Side-chain changes in a minibinder against a Notoacmeibacter DUF2853 protein

The target was a DUF2853 domain-containing protein from Notoacmeibacter, with the sequence: MAKYAEQLKSYDKDADMAVLETIEKRYASVLARRETRTVACSQKSERETVAKNWAQDKLGVSYEDGIKAVEAMCAMMKGTRAKNRAVFYYLVAKKLDKLDTVRKM

The starting binder was a helical protein of 92 residues: GSVKDDLLEKAVDSQNFAVKVIRENESELLPEDKEILRYLLELAEELEEPKRSEEAIFREILEEIERMESKFSEKMKKRLKDRKEVLKKVVA

In silico complex, binder last:
């Protein structure tokens, strides 16, 4: 069962929990520490890192499309101070229409 | 988002970054400096379910970072400078 399902459902009621669980397992070591399980949306370098390392390198989109999706999800999640990395990665992937790519990982 | 909520988000992000940088250099810490890191991690965890004002918790976080600062390389100090300023604004 996906550990961060409640936060994700607050932004996407019909979210695919198996996809969230896949991301949680892939990034388990990063999620184990509080300081790295949270996406630091207020920091430009963090947004650029997610766009490059998740959106571009794993989801296969251009950096330009990736950074736009990252900034959009940062704005949407403004009400969540501790933005969980697996939830954030899910929402970026959905915004980019790449959930099927995540399923194949 | 209010201006206060925006500053608190920056403060959470700033203290998480500081913890990450300090932990990246943990192997170079003396035992007393590792105890400061341990207490800093406890303060960061308290922010998720505060038992006192967030300002009080951030004030102690800033104090612990400053206690460790004499042990930081110039590169670490440079990476942490702006994040310290955010924390100072929260507790001002």
């Amino acid at each position: 069962m996906a550990k961060y399902a409640e936060q994700l459902k607050s932004y996407d009621k019909d979210a695919d929990m198996a996809v969230l669980e896949t991301i949680e397992k892939r990034y388990a070591s990063v999620l184990a520490r509080r300081e790295t399980r949270t996406v630091a949306c207020s920091q430009k370098s963090e947004r650029e890192t997610v766009a490059k390392n998740w959106a571009q390198d794993k989801l296969g989109v251009s950096y330009e499309d990736g950074i736009k999706a990252v900034e959009a999800m940062c704005a949407m999640m403004k009400g969540t101070r501790a933005k969980n990395r697996a939830v954030f990665y899910y929402l970026v992937a959905k915004k980019l229409d790449k959930l099927d790519t995540v399923r194949k990982m | 988002g209010s201006v206060k909520d925006d500053l608190l988000e920056k403060a959470v992000d700033s203290q998480n970054f500081a913890v990450k940088v300090i932990r990246e250099n943990e192997s170079e810490l003396l035992p007393e400096d590792k105890e400061i890191l341990r207490y800093l991690l406890e303060l960061a965890e308290e922010l998720e379910e505060p038992k006192r004002s967030e300002e009080a918790i951030f004030r102690e976080i800033l104090e612990e970072i400053e206690r460790m600062e004499s042990k930081f390389s110039e590169k670490m100090k440079k990476r942490l400078k702006d994040r310290k300023e955010v924390l100072k604004k929260v507790v001002a």

The site on the target was rich in basic residues. It comprised the helix and loop segment from Arg33 to Glu46, a stretch from Lys78 to Arg85, and Lys3 and Tyr4. The binder's first helix ran along it, presenting acidic side chains to target Lys78, Arg81 and Lys83 at one end and reaching target Glu35 at the other. All structures and outcomes were computed, and none was measured in a laboratory. Each variant was made from, and compared with, the best design so far, called the incumbent.

K20R/E49F weakened predicted binding. In the binder's first helix, Lys20 had rested against target Thr36, whereas Arg20 only grazed that residue and its neighbor Glu35. Phe49, in a binder loop, gained a contact with target Lys3. The looser fit at position 20 may have outweighed that gain, but the changes were not separated.

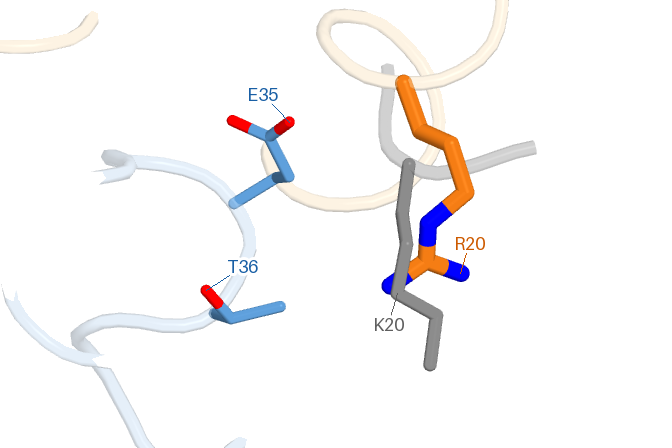
Binder change K20R beside target Glu35 and Thr36, with the old side chain in gray, the new one in orange and target residues in blue. The close-ups each come from a single predicted structure, whose polar contacts are dashed; some don't hold up in repeat predictions, and the text doesn't count them.

With K10E/N16V/E49F, computed binding stayed about level, and the starting design remained the incumbent. Binder Val16 kept the contact with target Glu35 but lost the hydrogen bond from Asn16 to target Arg34. Binder Glu10 settled against target Ser42, and Phe49 against target Lys3 and Tyr4, so gains and losses may have cancelled.

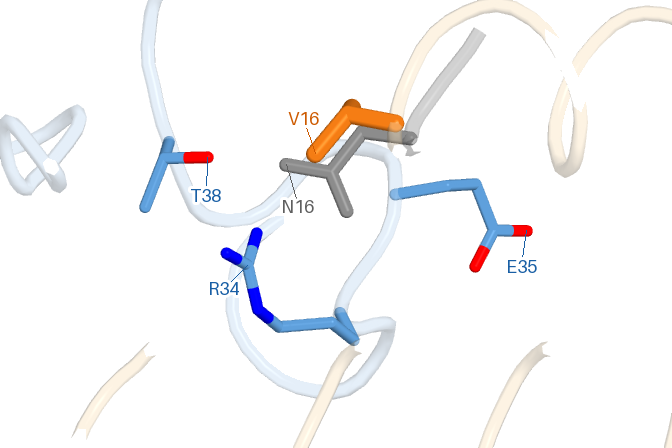
Binder change N16V with target Arg34, Glu35 and Thr38.

K20R/D33E was computed to be highly unfavorable, leaving no reliable placement of the binder. Asp33, in its second helix, had made no lasting target contact, while Lys20 had touched target Thr36. Arginine at position 20 thus seemed ill-suited to the starting design, although the contacts did not explain so large a loss.

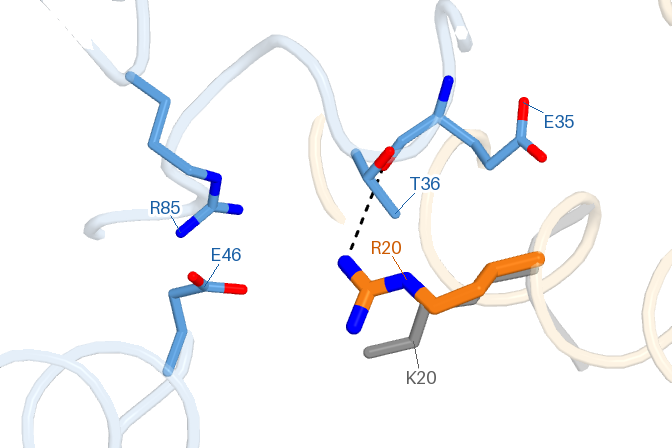
Binder change K20R with target Glu35, Thr36, Glu46 and Arg85.

After N16F/A44R, computed binding went down sharply and the bound arrangement became uncertain. Both binder positions had hydrogen-bonded to target Arg34, Ala44 through its backbone. A phenyl ring cannot replace the asparagine amide in such a bond, and an added arginine could have crowded or repelled the target's own.

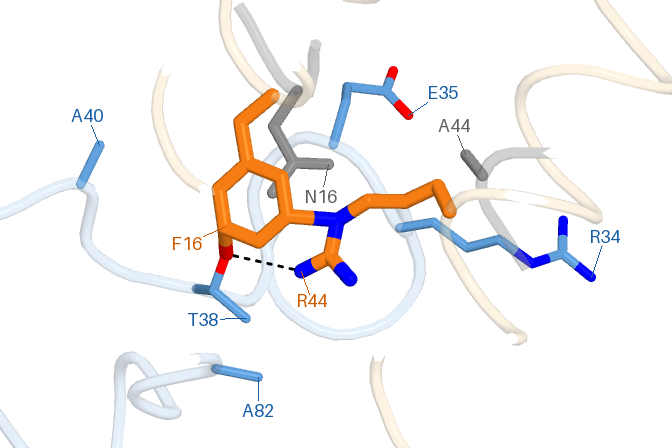
Binder changes N16F/A44R with target Arg34, Glu35, Thr38, Ala40 and Ala82.

Predicted binding was much weaker for L8Q/R83N, which gave no dependable complex. Binder Leu8 had lain against target Arg81, and Arg83, in the binder's fourth helix, had hydrogen-bonded to target Gln43. Glutamine offers less nonpolar surface than leucine and asparagine less reach than arginine, so either change could have been responsible.

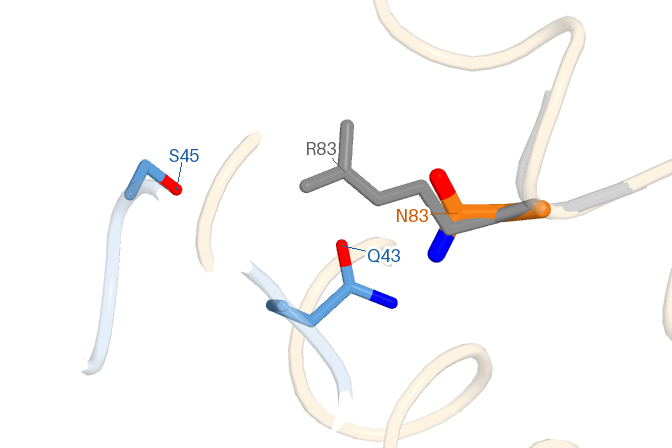
Binder change R83N with target Gln43 and Ser45.

E9Q/R23D/L47A sent computed binding far down, and the binder's position could not be trusted. The changes removed the charge pairing binder Glu9 with target Lys78 and Lys83, and reversed the one pairing binder Arg23 with target Glu35. Binder Leu47 had scarcely reached target Arg34, though it might have supported the fold.

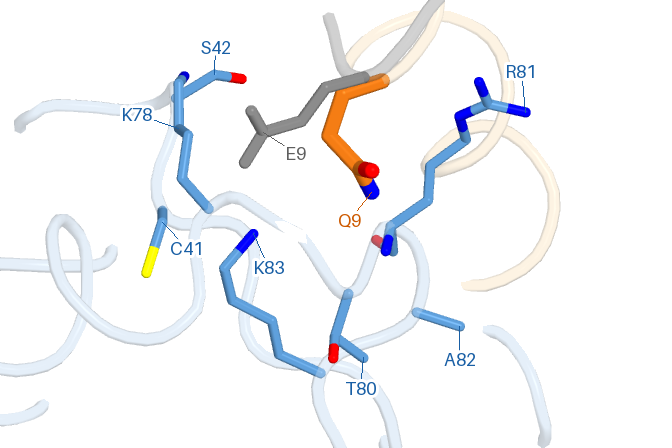
Binder change E9Q, overlaid on the incumbent's pose, near target Ser42, Lys78, Arg81 and Lys83.

For E9Q/N16E, predicted binding was far weaker. Binder Gln9 hydrogen-bonded to target Lys83 and the backbone of target Arg81, but the salt bridges of Glu9 were gone. Binder Glu16 formed a salt bridge with target Arg34 and a hydrogen bond with target Thr38. These new contacts evidently did not compensate, suggesting that charge was needed at position 9, unwelcome at position 16, or both.

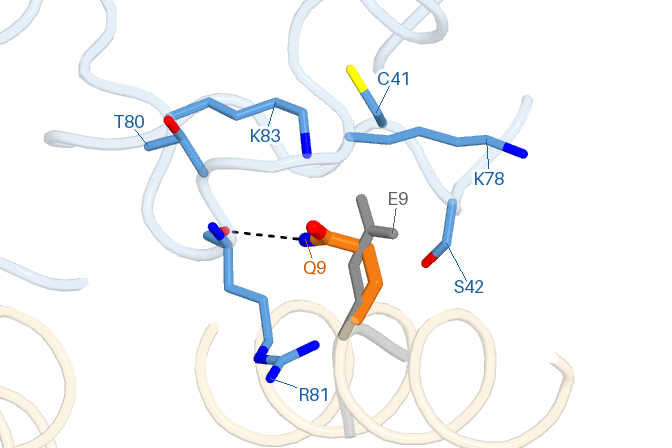
Binder change E9Q with target Ser42, Lys78, Arg81 and Lys83.

V12I/N16Y/R23N was computed to be strongly unfavorable, with no credible docking. Larger side chains replaced binder Val12, which had touched target Arg81, and binder Asn16, beside target Arg34 and Glu35. Crowding was a possible cause, as was removal of the salt bridge between binder Arg23 and target Glu35.

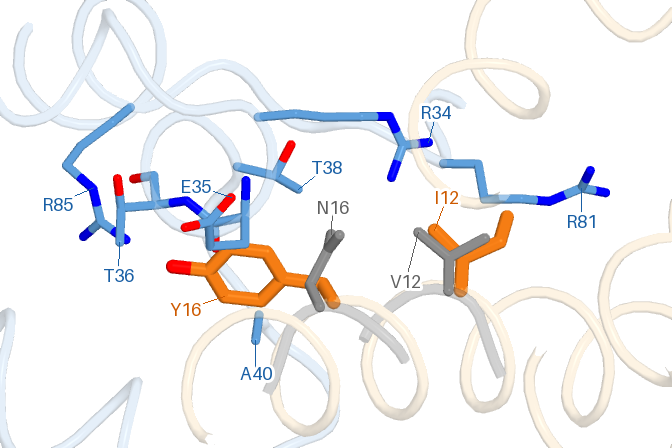
Binder changes V12I/N16Y, superposed on the incumbent's pose, near target Arg34, Glu35, Thr38 and Arg81.

With N16Y/L47P, computed binding went down steeply and the complex was left undefined. Tyrosine again put a ring where binder Asn16 had bonded to target Arg34. Proline, which lacks the backbone amide hydrogen used in helical bonding, may also have distorted the binder's second helix.

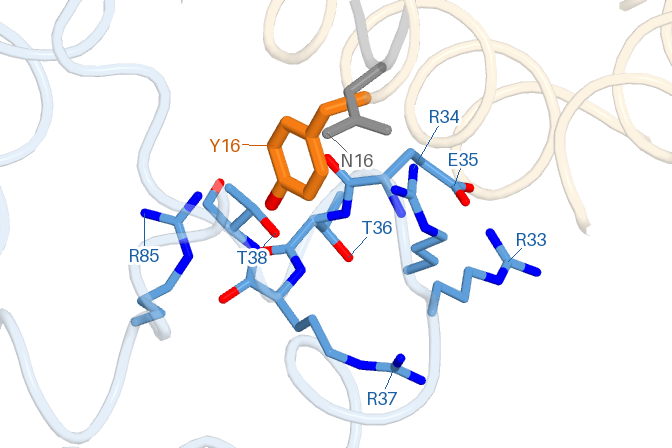
Binder change N16Y, placed on the incumbent's pose, near target Arg34, Glu35, Thr36 and Thr38.

N16V/R79Y strengthened predicted binding and became the incumbent. Binder Val16 lay against target Glu35 without the former hydrogen bond to target Arg34, while position 79, in the fourth helix, made no persistent target contact before or after. Binder Asp13 lost a backbone hydrogen bond to target Gln43 but gained a bond to the backbone of target Cys41, and binder Phe17 met target Gln43. A compact nonpolar residue may have let the helix seat better, although N16V had brought no net gain alongside K10E/E49F.

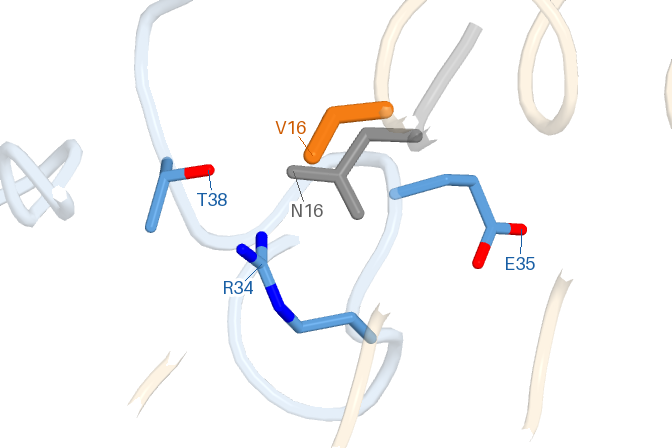
Binder change N16V beside target Arg34, Glu35 and Thr38.

F17V/V19L was computed to be unfavorable. Binder Val17 still touched target Gln43, but Leu19 only brushed target Glu35, against which Val19 had fitted. Binder Lys20 also lost contact with target Thr36. This part of the helix may have loosened, even as binder Asp5 gained a salt bridge to target Arg81.

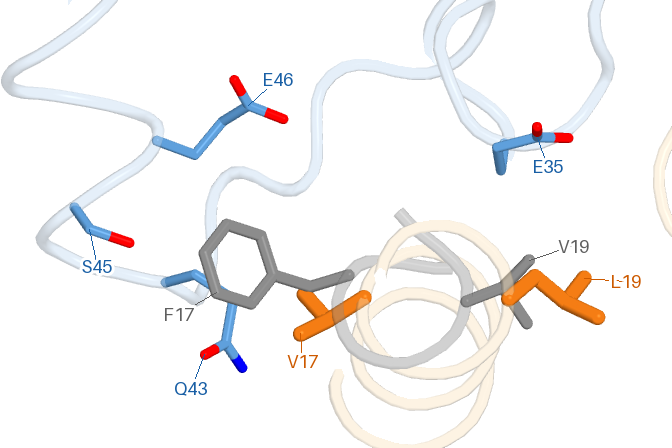
Binder changes F17V/V19L with target Glu35, Gln43, Ser45 and Glu46.

With K20R/Y39F, computed binding went up, and both changes were kept. In the incumbent, binder Lys20 already touched target Glu35 and Thr36 and paired with target Glu46, close to the like charge of target Arg85. Arg20 preserved this arrangement and added a hydrogen bond to the backbone of target Glu35, while binder position 39 had no regular target contact. The extra hydrogen-bond donors of arginine plausibly helped. Its presence in earlier losing variants suggested that any benefit depended on context, perhaps the seating of the helix with Val16.

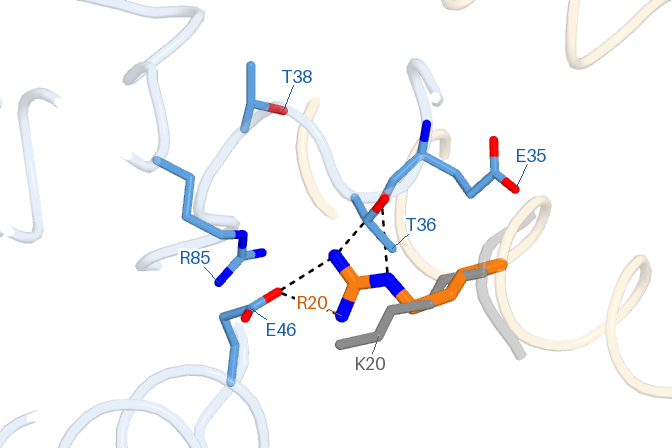
Binder change K20R with target Glu35, Thr36, Thr38, Glu46 and Arg85.

Q15L/V19L/E49F was computed to be favorable and was carried forward. Binder Leu19 sat against target Glu35 as valine had, and positions 15 and 49 made no consistent target contact. Binder Arg20 added a hydrogen bond to the backbone of target Thr38, while binder Glu48 lost its salt bridge to target Arg34. Leucine favors helices and may have steadied the first one, but no single change could be credited.

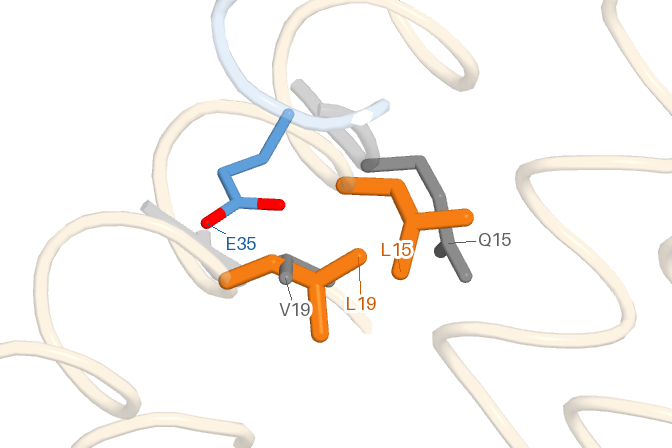
Binder changes Q15L/V19L with target Glu35.

D13G/R20M/E54Q made predicted binding much weaker, with no trustworthy bound structure. Glycine removed the binder carboxylate that had bonded to target Ser42. Methionine could not reproduce the polar links from binder Arg20 to the target's backbone and Glu46, and glutamine neutralized Glu54, the third-helix partner of target Arg81. Any of these losses could have contributed.

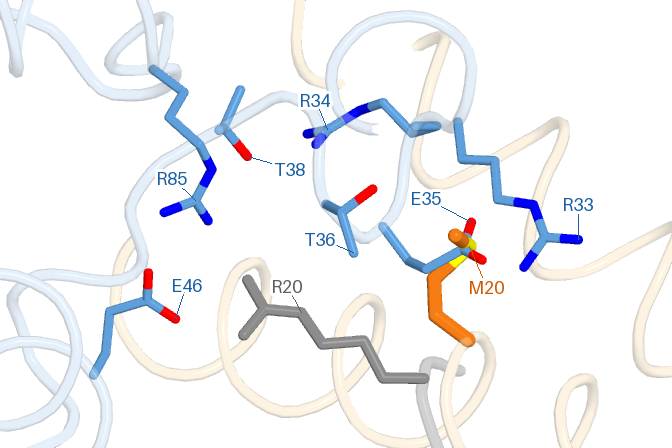
Binder change R20M, overlaid on the incumbent's pose, near target Glu35, Thr36, Thr38, Glu46 and Arg85.

V21T/Y79R left computed binding essentially unchanged and was not retained. Neither binder position engaged the target steadily in either form. Because Arg79 was restored without evident cost, the earlier gain from N16V/R79Y more likely came from Val16.

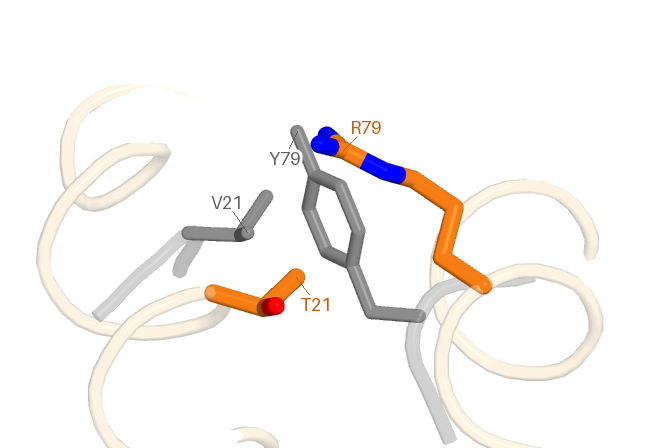
Binder changes V21T/Y79R, with no target residue near enough to be shown.

For V16Y/R20K, computed binding went down by a wide margin. Binder Tyr16 leaned on target Arg34 and Thr38 instead of Glu35. Binder Lys20 still touched target Glu35 and Thr36, but lacked the backbone hydrogen bonds and the salt bridge to target Glu46. Since lysine had reached that glutamate when Val16 was present, the ring may have displaced the helix.

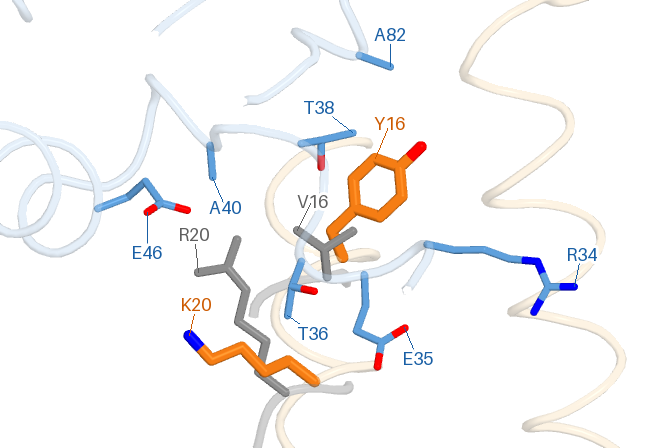
Binder changes V16Y/R20K with target Arg34, Glu35, Thr36, Thr38 and Glu46.

V16W/E54R was computed to be very unfavorable, and the binder could not be placed with confidence. Tryptophan was probably too large for the space that binder Val16 had filled beside target Glu35. Binder Arg54 also introduced a likely repulsion where glutamate had paired with target Arg81.

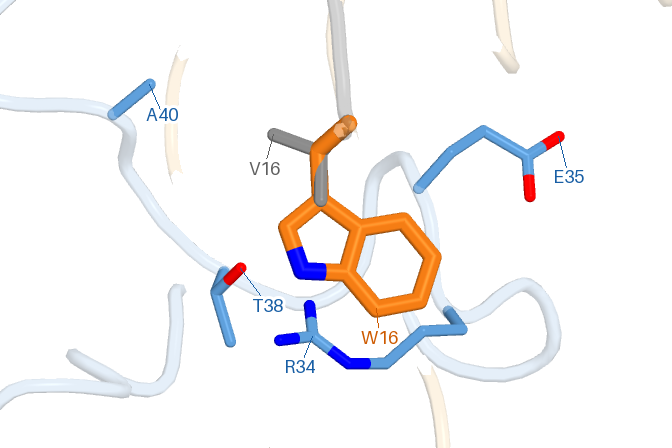
Binder change V16W, superposed on the incumbent's pose, near target Arg34, Glu35, Thr38 and Ala40.

With V3E/F17V, predicted binding was stronger, and the variant became the incumbent. Binder Phe17 had lain against target Ala40, Gln43 and Glu46, whereas Val17 only skimmed Ala40 and Gln43. Binder position 3 made no lasting target contact, but Phe49 now met target Lys3 and Tyr4. A small shift of the binder, or added negative charge near a basic site, may have helped. The contacts did not settle the cause, and F17V had earlier been part of a losing pair.

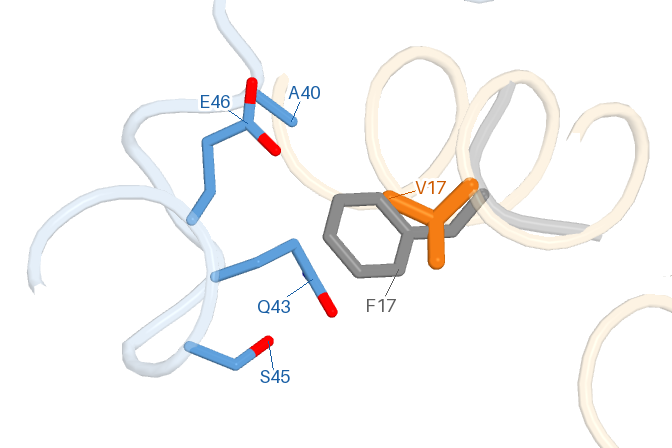
Binder change F17V with target Ala40, Gln43, Ser45 and Glu46.

This design was the best overall, with far stronger predicted binding than the start. It carried V3E/Q15L/N16V/F17V/V19L/K20R/Y39F/E49F/R79Y, and its interface was modelled with confidence. Its sequence was: GSEKDDLLEKAVDSLVVALRVIRENESELLPEDKEILRFLLELAEELEFPKRSEEAIFREILEEIERMESKFSEKMKKYLKDRKEVLKKVVA

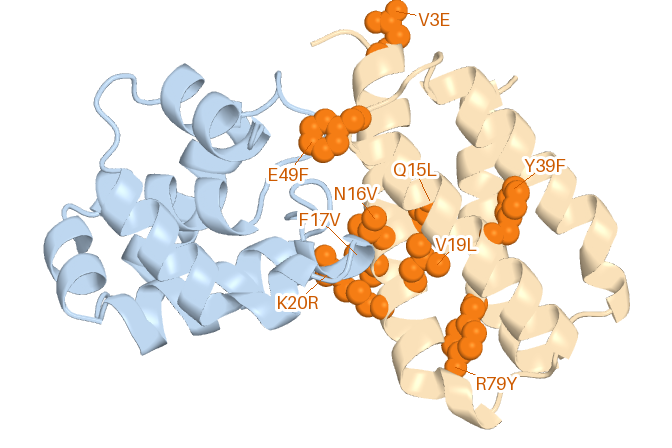
The whole final complex, with the target in pale blue, the binder in pale orange and side chains differing from the start as orange spheres.

Taken together, the predictions favored a binder that met the target's basic residues with carboxylates: Asp6 and Glu9 at target Lys78, Glu9 also at target Lys83, Glu54 at target Arg81, and Glu45 and Glu48 at target Arg37. Along the binder's first helix, they favored Val12 against target Arg81, Asp13 hydrogen-bonded to the target loop at Cys41 and Ser42, and a compact nonpolar Val16 with an aliphatic residue at position 19 against target Glu35. In that setting, binder Arg20 reached the target's backbone and Glu46, and binder Arg23 paired with target Glu35. The value of binder Val17, Leu19, Arg20 and Phe49 appeared to depend on accompanying changes. The predictions argued against an aromatic or acidic residue at binder position 16, against removing or reversing the charges at positions 9, 13, 20, 23 and 54, and against L8Q/R83N or a proline in the second helix. Each of these was tried only alongside other changes, so the case was firmest for avoiding a ring at position 16, where every such variant was predicted to bind far more weakly.